Recognition of Ribonuclease P Protein Component 4 by an Antibody Fv

A single phenylalanine, set among the charged and aliphatic side chains of a largely helical surface, distinguished this site on ribonuclease P protein component 4 from a Thermoproteota archaeon. All structures and binding outcomes described here were computed, and none was tested by experiment.

Target sequence: MVRKKRFIEKDLAKQRIKKLLNMAIIEYKSDKEFSKNCIKIATAIKRKYNLKFPSWFKNLYCKKCYNILLPDLGAKIRIIGKGRNLKIITTCLDCKRVIRKEITRR

Starting Fv: VH: EVQLLESGGGLVQPGGSLRLSCAASGFTFSRYNMSWVRQAPGKGLEWVSAIYTPVGIIYYADSVKGRFTISRDNSKNTLYLQMNSLRAEDTAVYYCAKQANVSFSADFWGQGTLVTVSS VL: DIQMTQSPSSLSASVGDRVTITCRASQSVSSDLNWYQQKPGKAPKLLIYAADKLQSGVPSRFSGSGSGTDFTLTISSLQPEDFATYYCQQTRDLPRTFGQGTKVEIK

Backbone model:
């Protein structure tokens, strides 16, 4: 009973997270604050049930201010590097947080 | 101008029921989370329940879970609290509150409506 | 549930005094901490959100600080209209919880 109830609650939580993250993207241009609200609620659900966001969304939002980090809409993206070693520098246009990610070319 | 107006409070006997309403104006009601907060006479603030948009997620304080039901009607810009199986300890002023989207702070409050549960 | 403890429960102060109220959470709430002012017979009013951000229309003599478990509300120069009860609230977890309140009275 307890394990079955917990499993059902986690599955519902995953469904709600998916809906919230999709809504955040859809509404971003028309209502940015509502978009951020959706991500913040999804983050609270993720934390409560010890879940993870889908991999496609994981790096798409600012963890500080919940802005969506799409180029020219919510983020400035620069690529710097030498040879096979690249850095992607993402700056959130709302809170100015800088995110650095290193990538090695093959 | 954001306005919230509670109604439906009154005197009720233990075991009775009341339905509180909160009429909202001055903002896009469907886009904001809403909550109920109560304050017993001479006491501090107690969070009672909230309803989160757009997915309709609802939470209750343990003290009211199973007895109270929060709901909203976005076509009428109205928040509700159905209170069943009322107890003396439910006696309080009940406030309707609008939440700010990112902080979840209660940035606007109604004037409150008094619920008295007494024999 | 996250318990919020305010200190002091009450204080007496004079106009012009600097007033400091503290709020301690039983576990980290990061910066998800709000401050409210309530006058007798009135609804609470939001002063500070996200620990240190001043709500629109709130005088600059109010400020908030802290993160994690320890938070402070400061009134830099107390005014006659500031005699009220002040509450902190965490919004990190559900249920949302308030501190027990701090009453600021005329000395």
């Amino acid at each position: 009973m307890v394990r079955k109830k917990r499993f059902i609650e986690k599955d519902l939580a995953k469904q709600r997270i998916k809906k919230l993250l999709n809504m955040a993207i859809i509404e971003y241009k028309s209502d940015k604050e509502f978009s951020k609200n959706c991500i913040k609620i999804a983050t609270a659900i993720k934390r409560k049930y010890n879940l993870k966001f889908p991999s496609w969304f994981k790096n798409l939002y600012c963890k500080k201010c919940y802005n969506i980090l799409l180029p020219d809409l919510g983020a400035k993206i620069r690529i710097i590097g030498k040879g096979r070693n690249l850095k992607i520098i993402t700056t959130c246009l709302d809170c100015k947080r800088v995110i650095r990610k290193e990538i090695t070319r093959r | 101008e954001v306005q919230l107006l509670e109604s439906g409070g009154g005197l009720v006997q233990p075991g009775g029921s009341l339905r509180l309403s909160c009429a909202a104006s001055g903002f896009t009601f469907s886009r904001y989370n809403m909550s109920w907060v109560r304050q017993a006479p001479g006491k501090g603030l107690e969070w009672v329940s909230a309803i989160y948009t757009p997915v309709g997620i609802i939470y209750y304080a343990d003290s009211v879970k199973g007895r109270f039901t929060i709901s909203r009607d976005n076509s009428k810009n109205t928040l509700y609290l159905q209170m069943n199986s009322l107890r003396a300890e439910d006696t309080a002023v009940y406030y309707c509150a609008k939440q700010a989207n990112v902080s979840f702070s209660a940035d606007f409050w109604g004037q409150g409506t008094l619920v008295t549960v007494s024999s | 549930d996250i318990q919020m403890t305010q200190s002091p429960s009450s204080l007496s102060a004079s106009v012009g005094d600097r007033v400091t109220i503290t709020c301690r959470a039983s576990q980290s709430v990061s910066s998800d901490l709000n401050w409210y002012q309530q006058k007798p017979g009135k609804a609470p009013k939001l002063l500070i959100y996200a620990a240190d951000k001043l709500q629109s229309g709130v005088p600059s003599r109010f400020s908030g600080s802290g993160s994690g478990t320890d938070f402070t509300l400061t009134i830099s120069s107390l005014q006659p209209e500031d005699f009220a009860t002040y509450y902190c609230q965490q919004t990190r977890d559900l249920p949302r919880t308030f501190g027990q309140g701090t009453k600021v009275e005329i000395k």

Residues were numbered sequentially along each chain rather than by an antibody convention. Binder residues carry the prefix VH or VL, and all others belong to the target. Each design was compared with the parent sequence, meaning the best one found up to that point.

Design 1. The changes were VH Y52->F + VL D32->E. The tyrosine, in CDR-H2, had packed against target I41, and the aspartate, in CDR-L1, had formed a salt bridge with K40. This Fv was predicted to outperform the starting one and became the parent sequence. Both contacts persisted. Shedding a hydroxyl may have suited the nonpolar I41, or the longer acid may have reached K40 more comfortably, but neither change was tested alone.

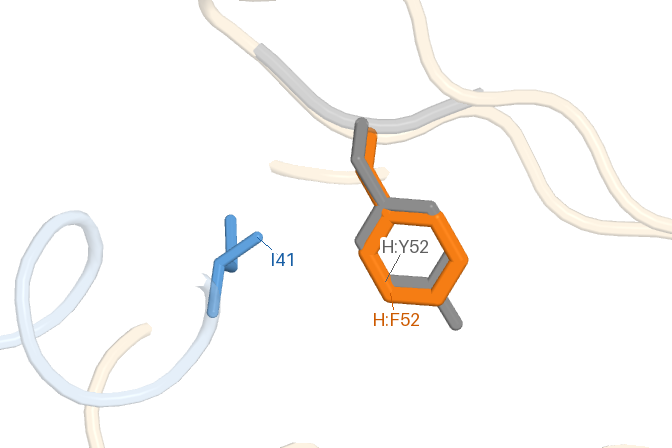
VH Y52->F beside target I41, with the old side chain in gray, the new one in orange and the target in blue. Dashes in these pictures mark polar contacts in a single prediction; the text counts only contacts that most of the models share.

Design 2. In VH N33->H + VH P54->D + VL R92->K, the asparagine (CDR-H1) had hydrogen-bonded to target N37, and the proline (CDR-H2) had rested on L20, F34 and C38. The arginine (CDR-L3) had lain against R47, despite their like charges, and made a backbone hydrogen bond to it. With these changes in place, predicted binding was far weaker, and no reliable pose emerged. Placing a carboxylate on the proline's hydrophobic patch was a plausible cause, though not an isolated one.

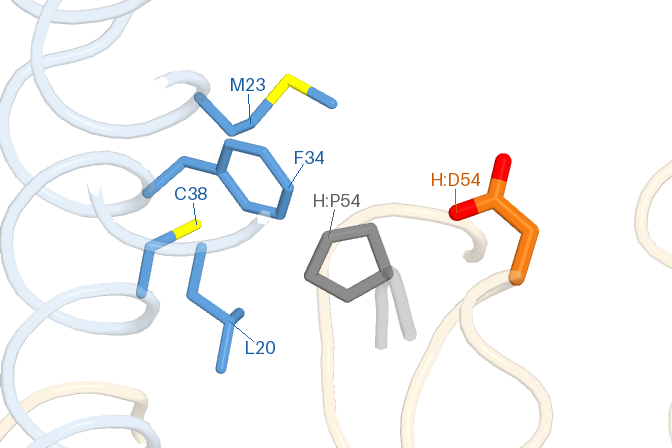
VH P54->D, overlaid on the parent pose, with target L20, M23, F34 and C38.

Design 3. Next came VH R31->I + VH I57->A + VH S103->R. The arginine (CDR-H1) had formed salt bridges with target E27 and D31 while lying on F34. The isoleucine (CDR-H2) had packed against R16 and I45, and the serine (CDR-H3) had only grazed K40. The computed verdict was strongly detrimental, and the Fv could not be placed with confidence. Lost ion pairs, reduced packing and a new positive charge near K40 could each have contributed.

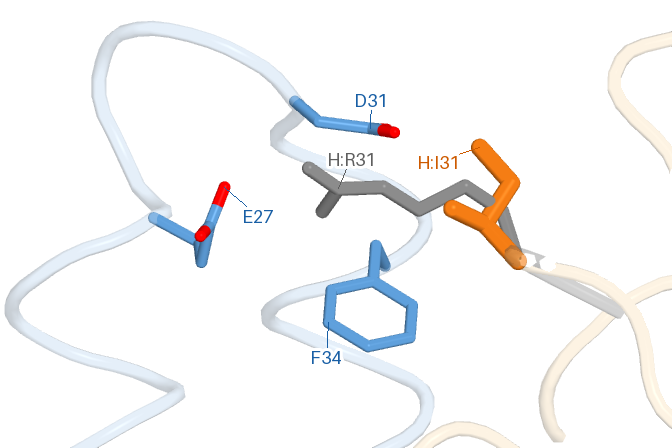
VH R31->I, overlaid on the parent pose, with target E27, D31 and F34.

Design 4. VH S103->D altered only the serine at the edge of target K40. It amounted to a large downgrade in predicted binding. The aspartate touched K40 just as lightly and formed no salt bridge, so the contacts did not explain the loss. The position may have had little room for anything larger than serine.

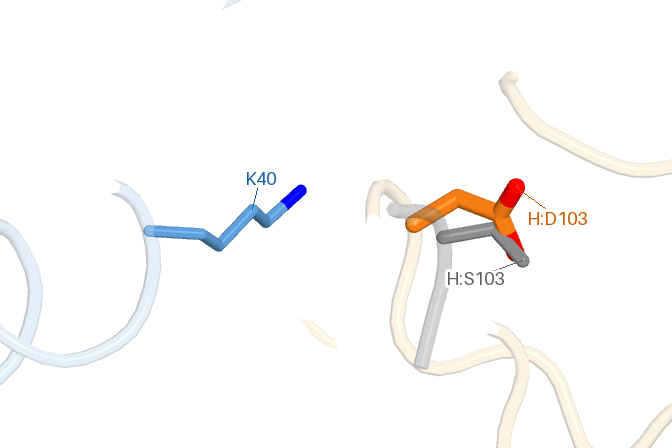
VH S103->D beside target K40.

Design 5. VH V55->I + VL E32->Y replaced a CDR-H2 valine that had packed on target K19 and L20, together with the glutamate paired with K40. The modelled outcome was a heavy loss relative to the parent sequence, with no dependable pose. Removing the salt bridge seemed the likelier cause, since isoleucine added only a methylene group, but the two effects were not separated.

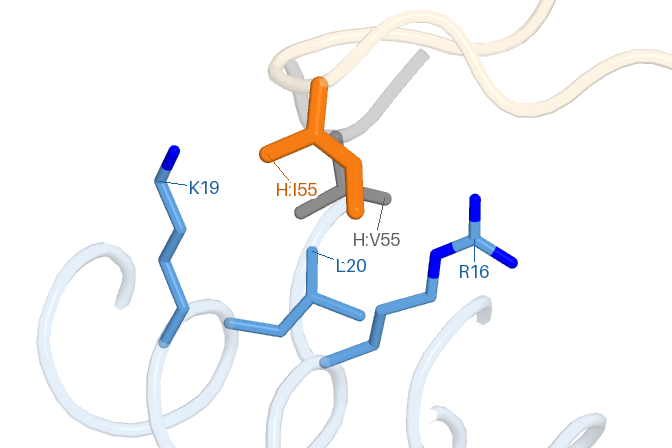
VH V55->I, overlaid on the parent pose, with target R16, K19 and L20.

Design 6. VH R31->Y exchanged the arginine that had bridged target E27 and D31 and covered F34. The complex was predicted to bind far less tightly, and its geometry was left uncertain. Tyrosine could in principle pack on F34, but it offered no charge to the two acids. This single change suggested that those ion pairs helped anchor the Fv.

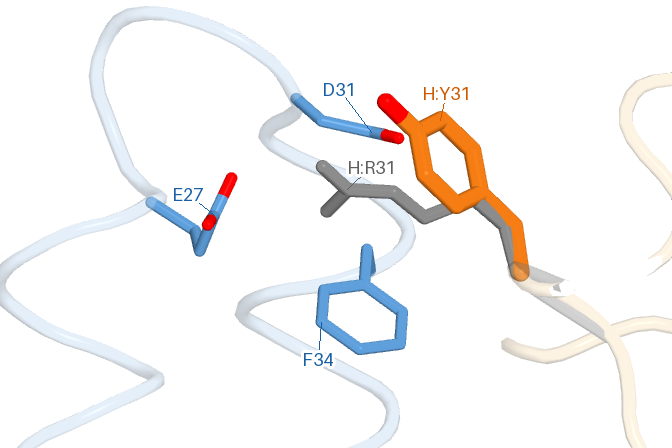
VH R31->Y, overlaid on the parent pose, with target E27, D31 and F34.

Design 7. VH F104->Y added a hydroxyl to the CDR-H3 ring that had lain across target K40 and I41. The variant underperformed the parent sequence in predicted binding. The tyrosine kept K40 but lost I41, and the backbone hydrogen bond between VL R92 and target R47 also disappeared. Accommodating the polar group probably shifted the ring away from its nonpolar partner.

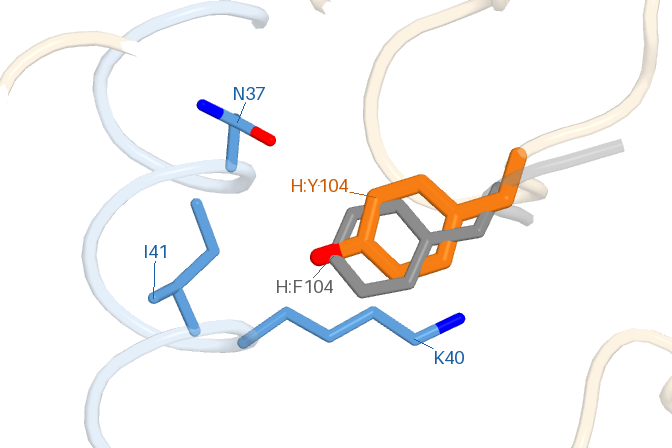
VH F104->Y with target N37, K40 and I41.

Design 8. The changes were VH G56->Y + VH S103->T + VL R92->M. The glycine (CDR-H2) and serine had made only marginal contact with target R16 and K40, respectively, while the arginine had lain against R47. Modelled binding was much weaker than for the parent sequence. The tyrosine and threonine remained marginal, and the methionine kept both the packing and the backbone hydrogen bond at R47 without the charge repulsion. These contacts did not account for the result, although strain from enlarging two small loop residues was possible.

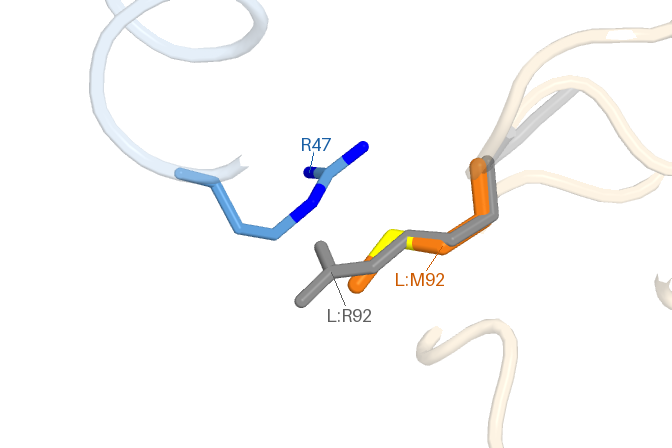
VL R92->M beside target R47.

Design 9. VH R31->L + VH I57->Q + VL R92->E replaced the partners of target E27, D31 and F34, of R16 and I45, and of R47, respectively. The prediction judged the combination highly detrimental, and the Fv adopted a different pose. The leucine packed on F34, N37, C38 and I41, and the glutamine touched L12 and hydrogen-bonded to Q15. The glutamate merely brushed E9 instead of pairing with R47. The new contacts apparently could not make up for the original arrangement, including its salt bridges to E27 and D31.

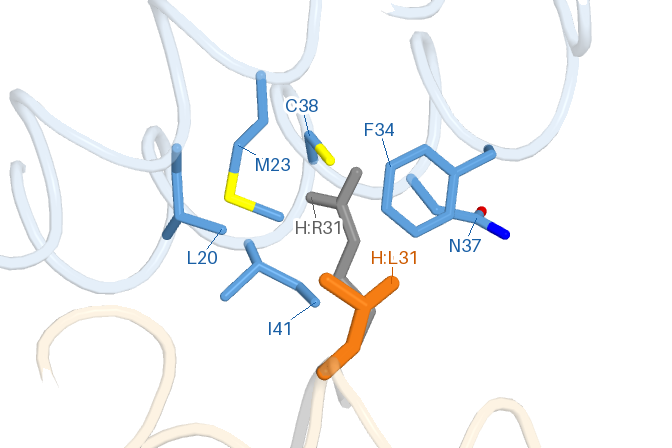
VH R31->L, with the parent laid onto the new pose, and target L20, M23, F34, N37, C38 and I41.

Design 10. VH F52->N put a small amide in place of the ring that had packed against target I41. This was a downgrade in expected binding. The asparagine still reached I41, but presumably covered it less well and brought polar atoms to a nonpolar surface.

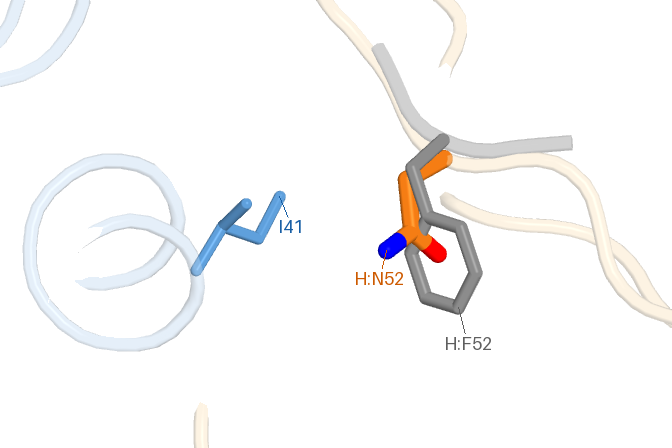
VH F52->N beside target I41.

Design 11. VH P54->S + VH G56->A + VH F104->Y changed the proline on target L20, F34 and C38, the glycine near R16, and the phenylalanine on K40 and I41. The computed outcome was a severe loss, and no trustworthy pose was found. The tyrosine alone had cost less in design 7, which implicated the CDR-H2 changes as well. Proline and glycine have unusual backbone preferences, so replacing them may have disturbed the loop's shape along with its packing.

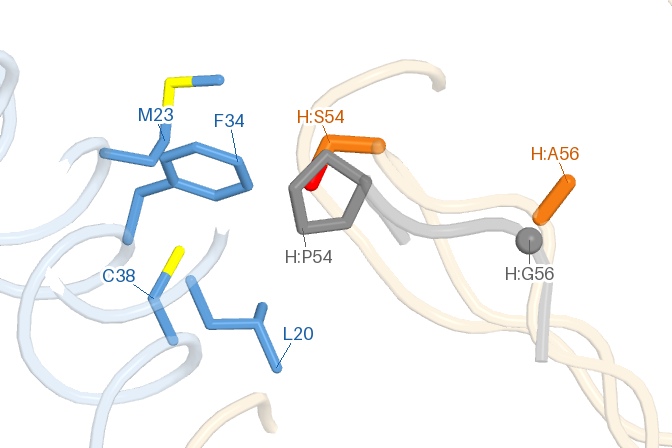
VH P54->S + VH G56->A, overlaid on the parent pose, with target L20, M23, F34 and C38.

Design 12. VH N101->Y enlarged a CDR-H3 residue that had rested against target E33 and N37. This complex was predicted to bind more tightly, and the design became the parent sequence. The tyrosine kept both contacts and extended to F34. Target N37 gained a backbone hydrogen bond with VH V102 while losing its hydrogen bonds with VH N33 and VH T53. The added aromatic packing, helped by the new bond, probably outweighed those losses.

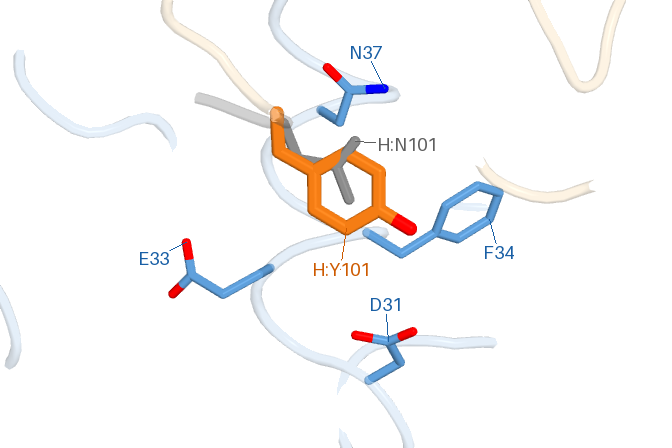
VH N101->Y with target D31, E33, F34 and N37.

Design 13. VH I57->V + VL R92->K shortened the residue on target R16 and I45 and the one lying along R47. The resulting Fv fell short of the parent sequence in predicted binding. The valine retained only R16, and the lysine lost the packing and hydrogen bond at R47 while keeping a positive charge nearby. Contacts of VH P54 with C38 and VH V102 with Y66 also lapsed, suggesting a generally looser fit.

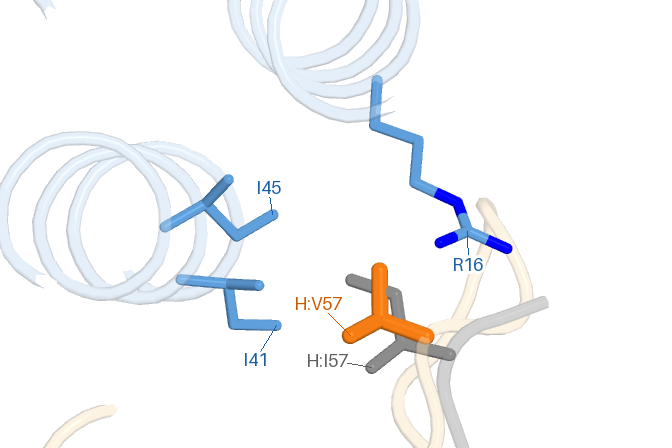
VH I57->V with target R16, I41 and I45.

Design 14. In VH T53->S + VH V55->L + VH V102->I, the threonine (CDR-H2) had scarcely touched target I41, and VH V55 had packed on R16, K19 and L20. VH V102 (CDR-H3) had packed on K36 and Y66, with backbone hydrogen bonds to N37 and K40. With all three changes, modelled binding was stronger, and they were carried forward. The serine lightly touched F34 and I41, the leucine and isoleucine kept their predecessors' partners, and VH I57 lost contact with I45. The larger aliphatic groups may have filled the same spaces better, though no single change could be credited.

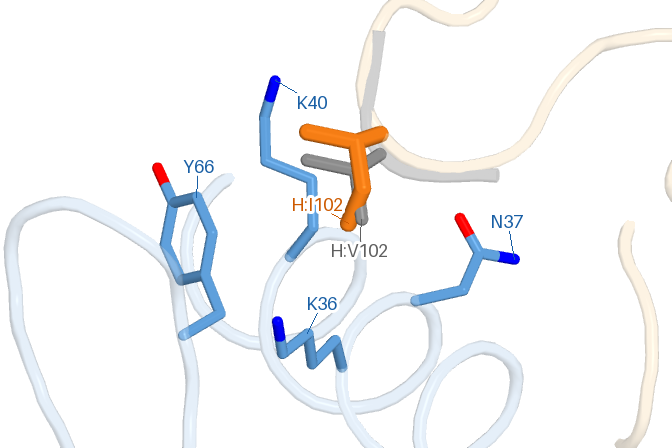
VH V102->I with target K36, N37, K40 and Y66.

Design 15. VH Y59->D replaced a CDR-H2 tyrosine that had made slight contact with target K48. The computed verdict was markedly detrimental, and the parent sequence was retained. The aspartate did form a salt bridge with K48, so the contacts left the loss unexplained. An exposed ion pair often contributes little, and the ring may have supported the Fv's own structure.

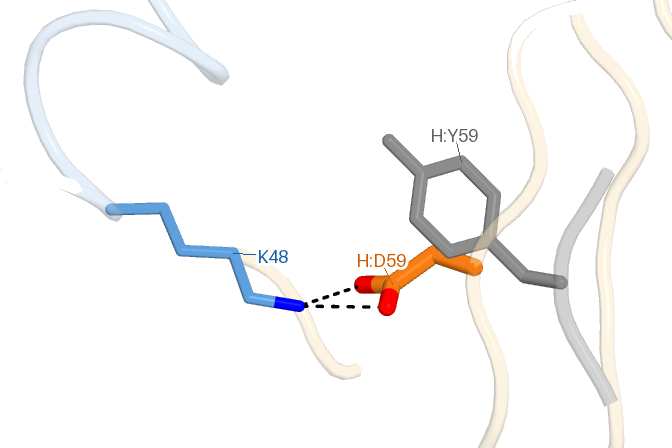
VH Y59->D beside target K48.

The best design overall was design 14, which carried VH Y52->F + VH T53->S + VH V55->L + VH N101->Y + VH V102->I + VL D32->E. Its interface was modelled with confidence, and its predicted binding far exceeded that of the starting Fv.

Final Fv: VH: EVQLLESGGGLVQPGGSLRLSCAASGFTFSRYNMSWVRQAPGKGLEWVSAIFSPLGIIYYADSVKGRFTISRDNSKNTLYLQMNSLRAEDTAVYYCAKQAYISFSADFWGQGTLVTVSS VL: DIQMTQSPSSLSASVGDRVTITCRASQSVSSELNWYQQKPGKAPKLLIYAADKLQSGVPSRFSGSGSGTDFTLTISSLQPEDFATYYCQQTRDLPRTFGQGTKVEIK

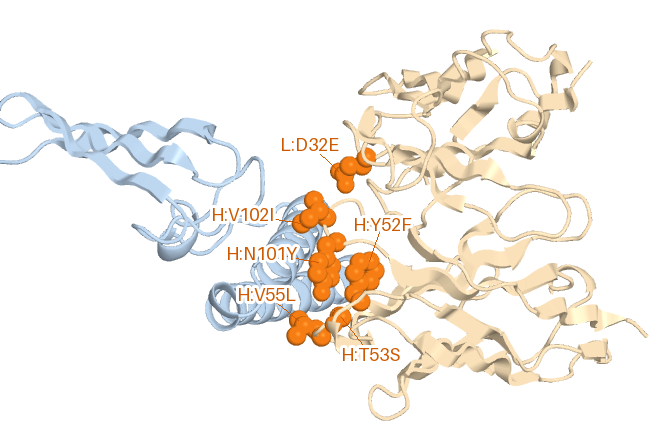
The final complex, with the target in pale blue, the Fv in pale orange and the changed side chains as orange spheres.

The predictions favored a nonpolar core flanked by matched charges. VH P54 covered target L20, M23, F34 and C38, while phenylalanines at VH 52 and VH 104 packed on I41 and a tyrosine at VH 101 reached F34. Large aliphatic residues suited VH 55 and VH 57, near R16, and VH 102, against K36 and Y66. Around this core, the favored designs kept VH R31 for target E27 and D31 and an acid at VL 32 for K40. In the final model, target R47 lay against VL R92 and paired with VL D93.

The predictions argued against removing the charge at VH 31, making the I41 contacts more polar, or adding acids at VH 59 and VH 103 simply because a lysine lay nearby. Less certainly, since these changes came only in combination, they also discouraged replacing VH P54, VH G56 or VL R92.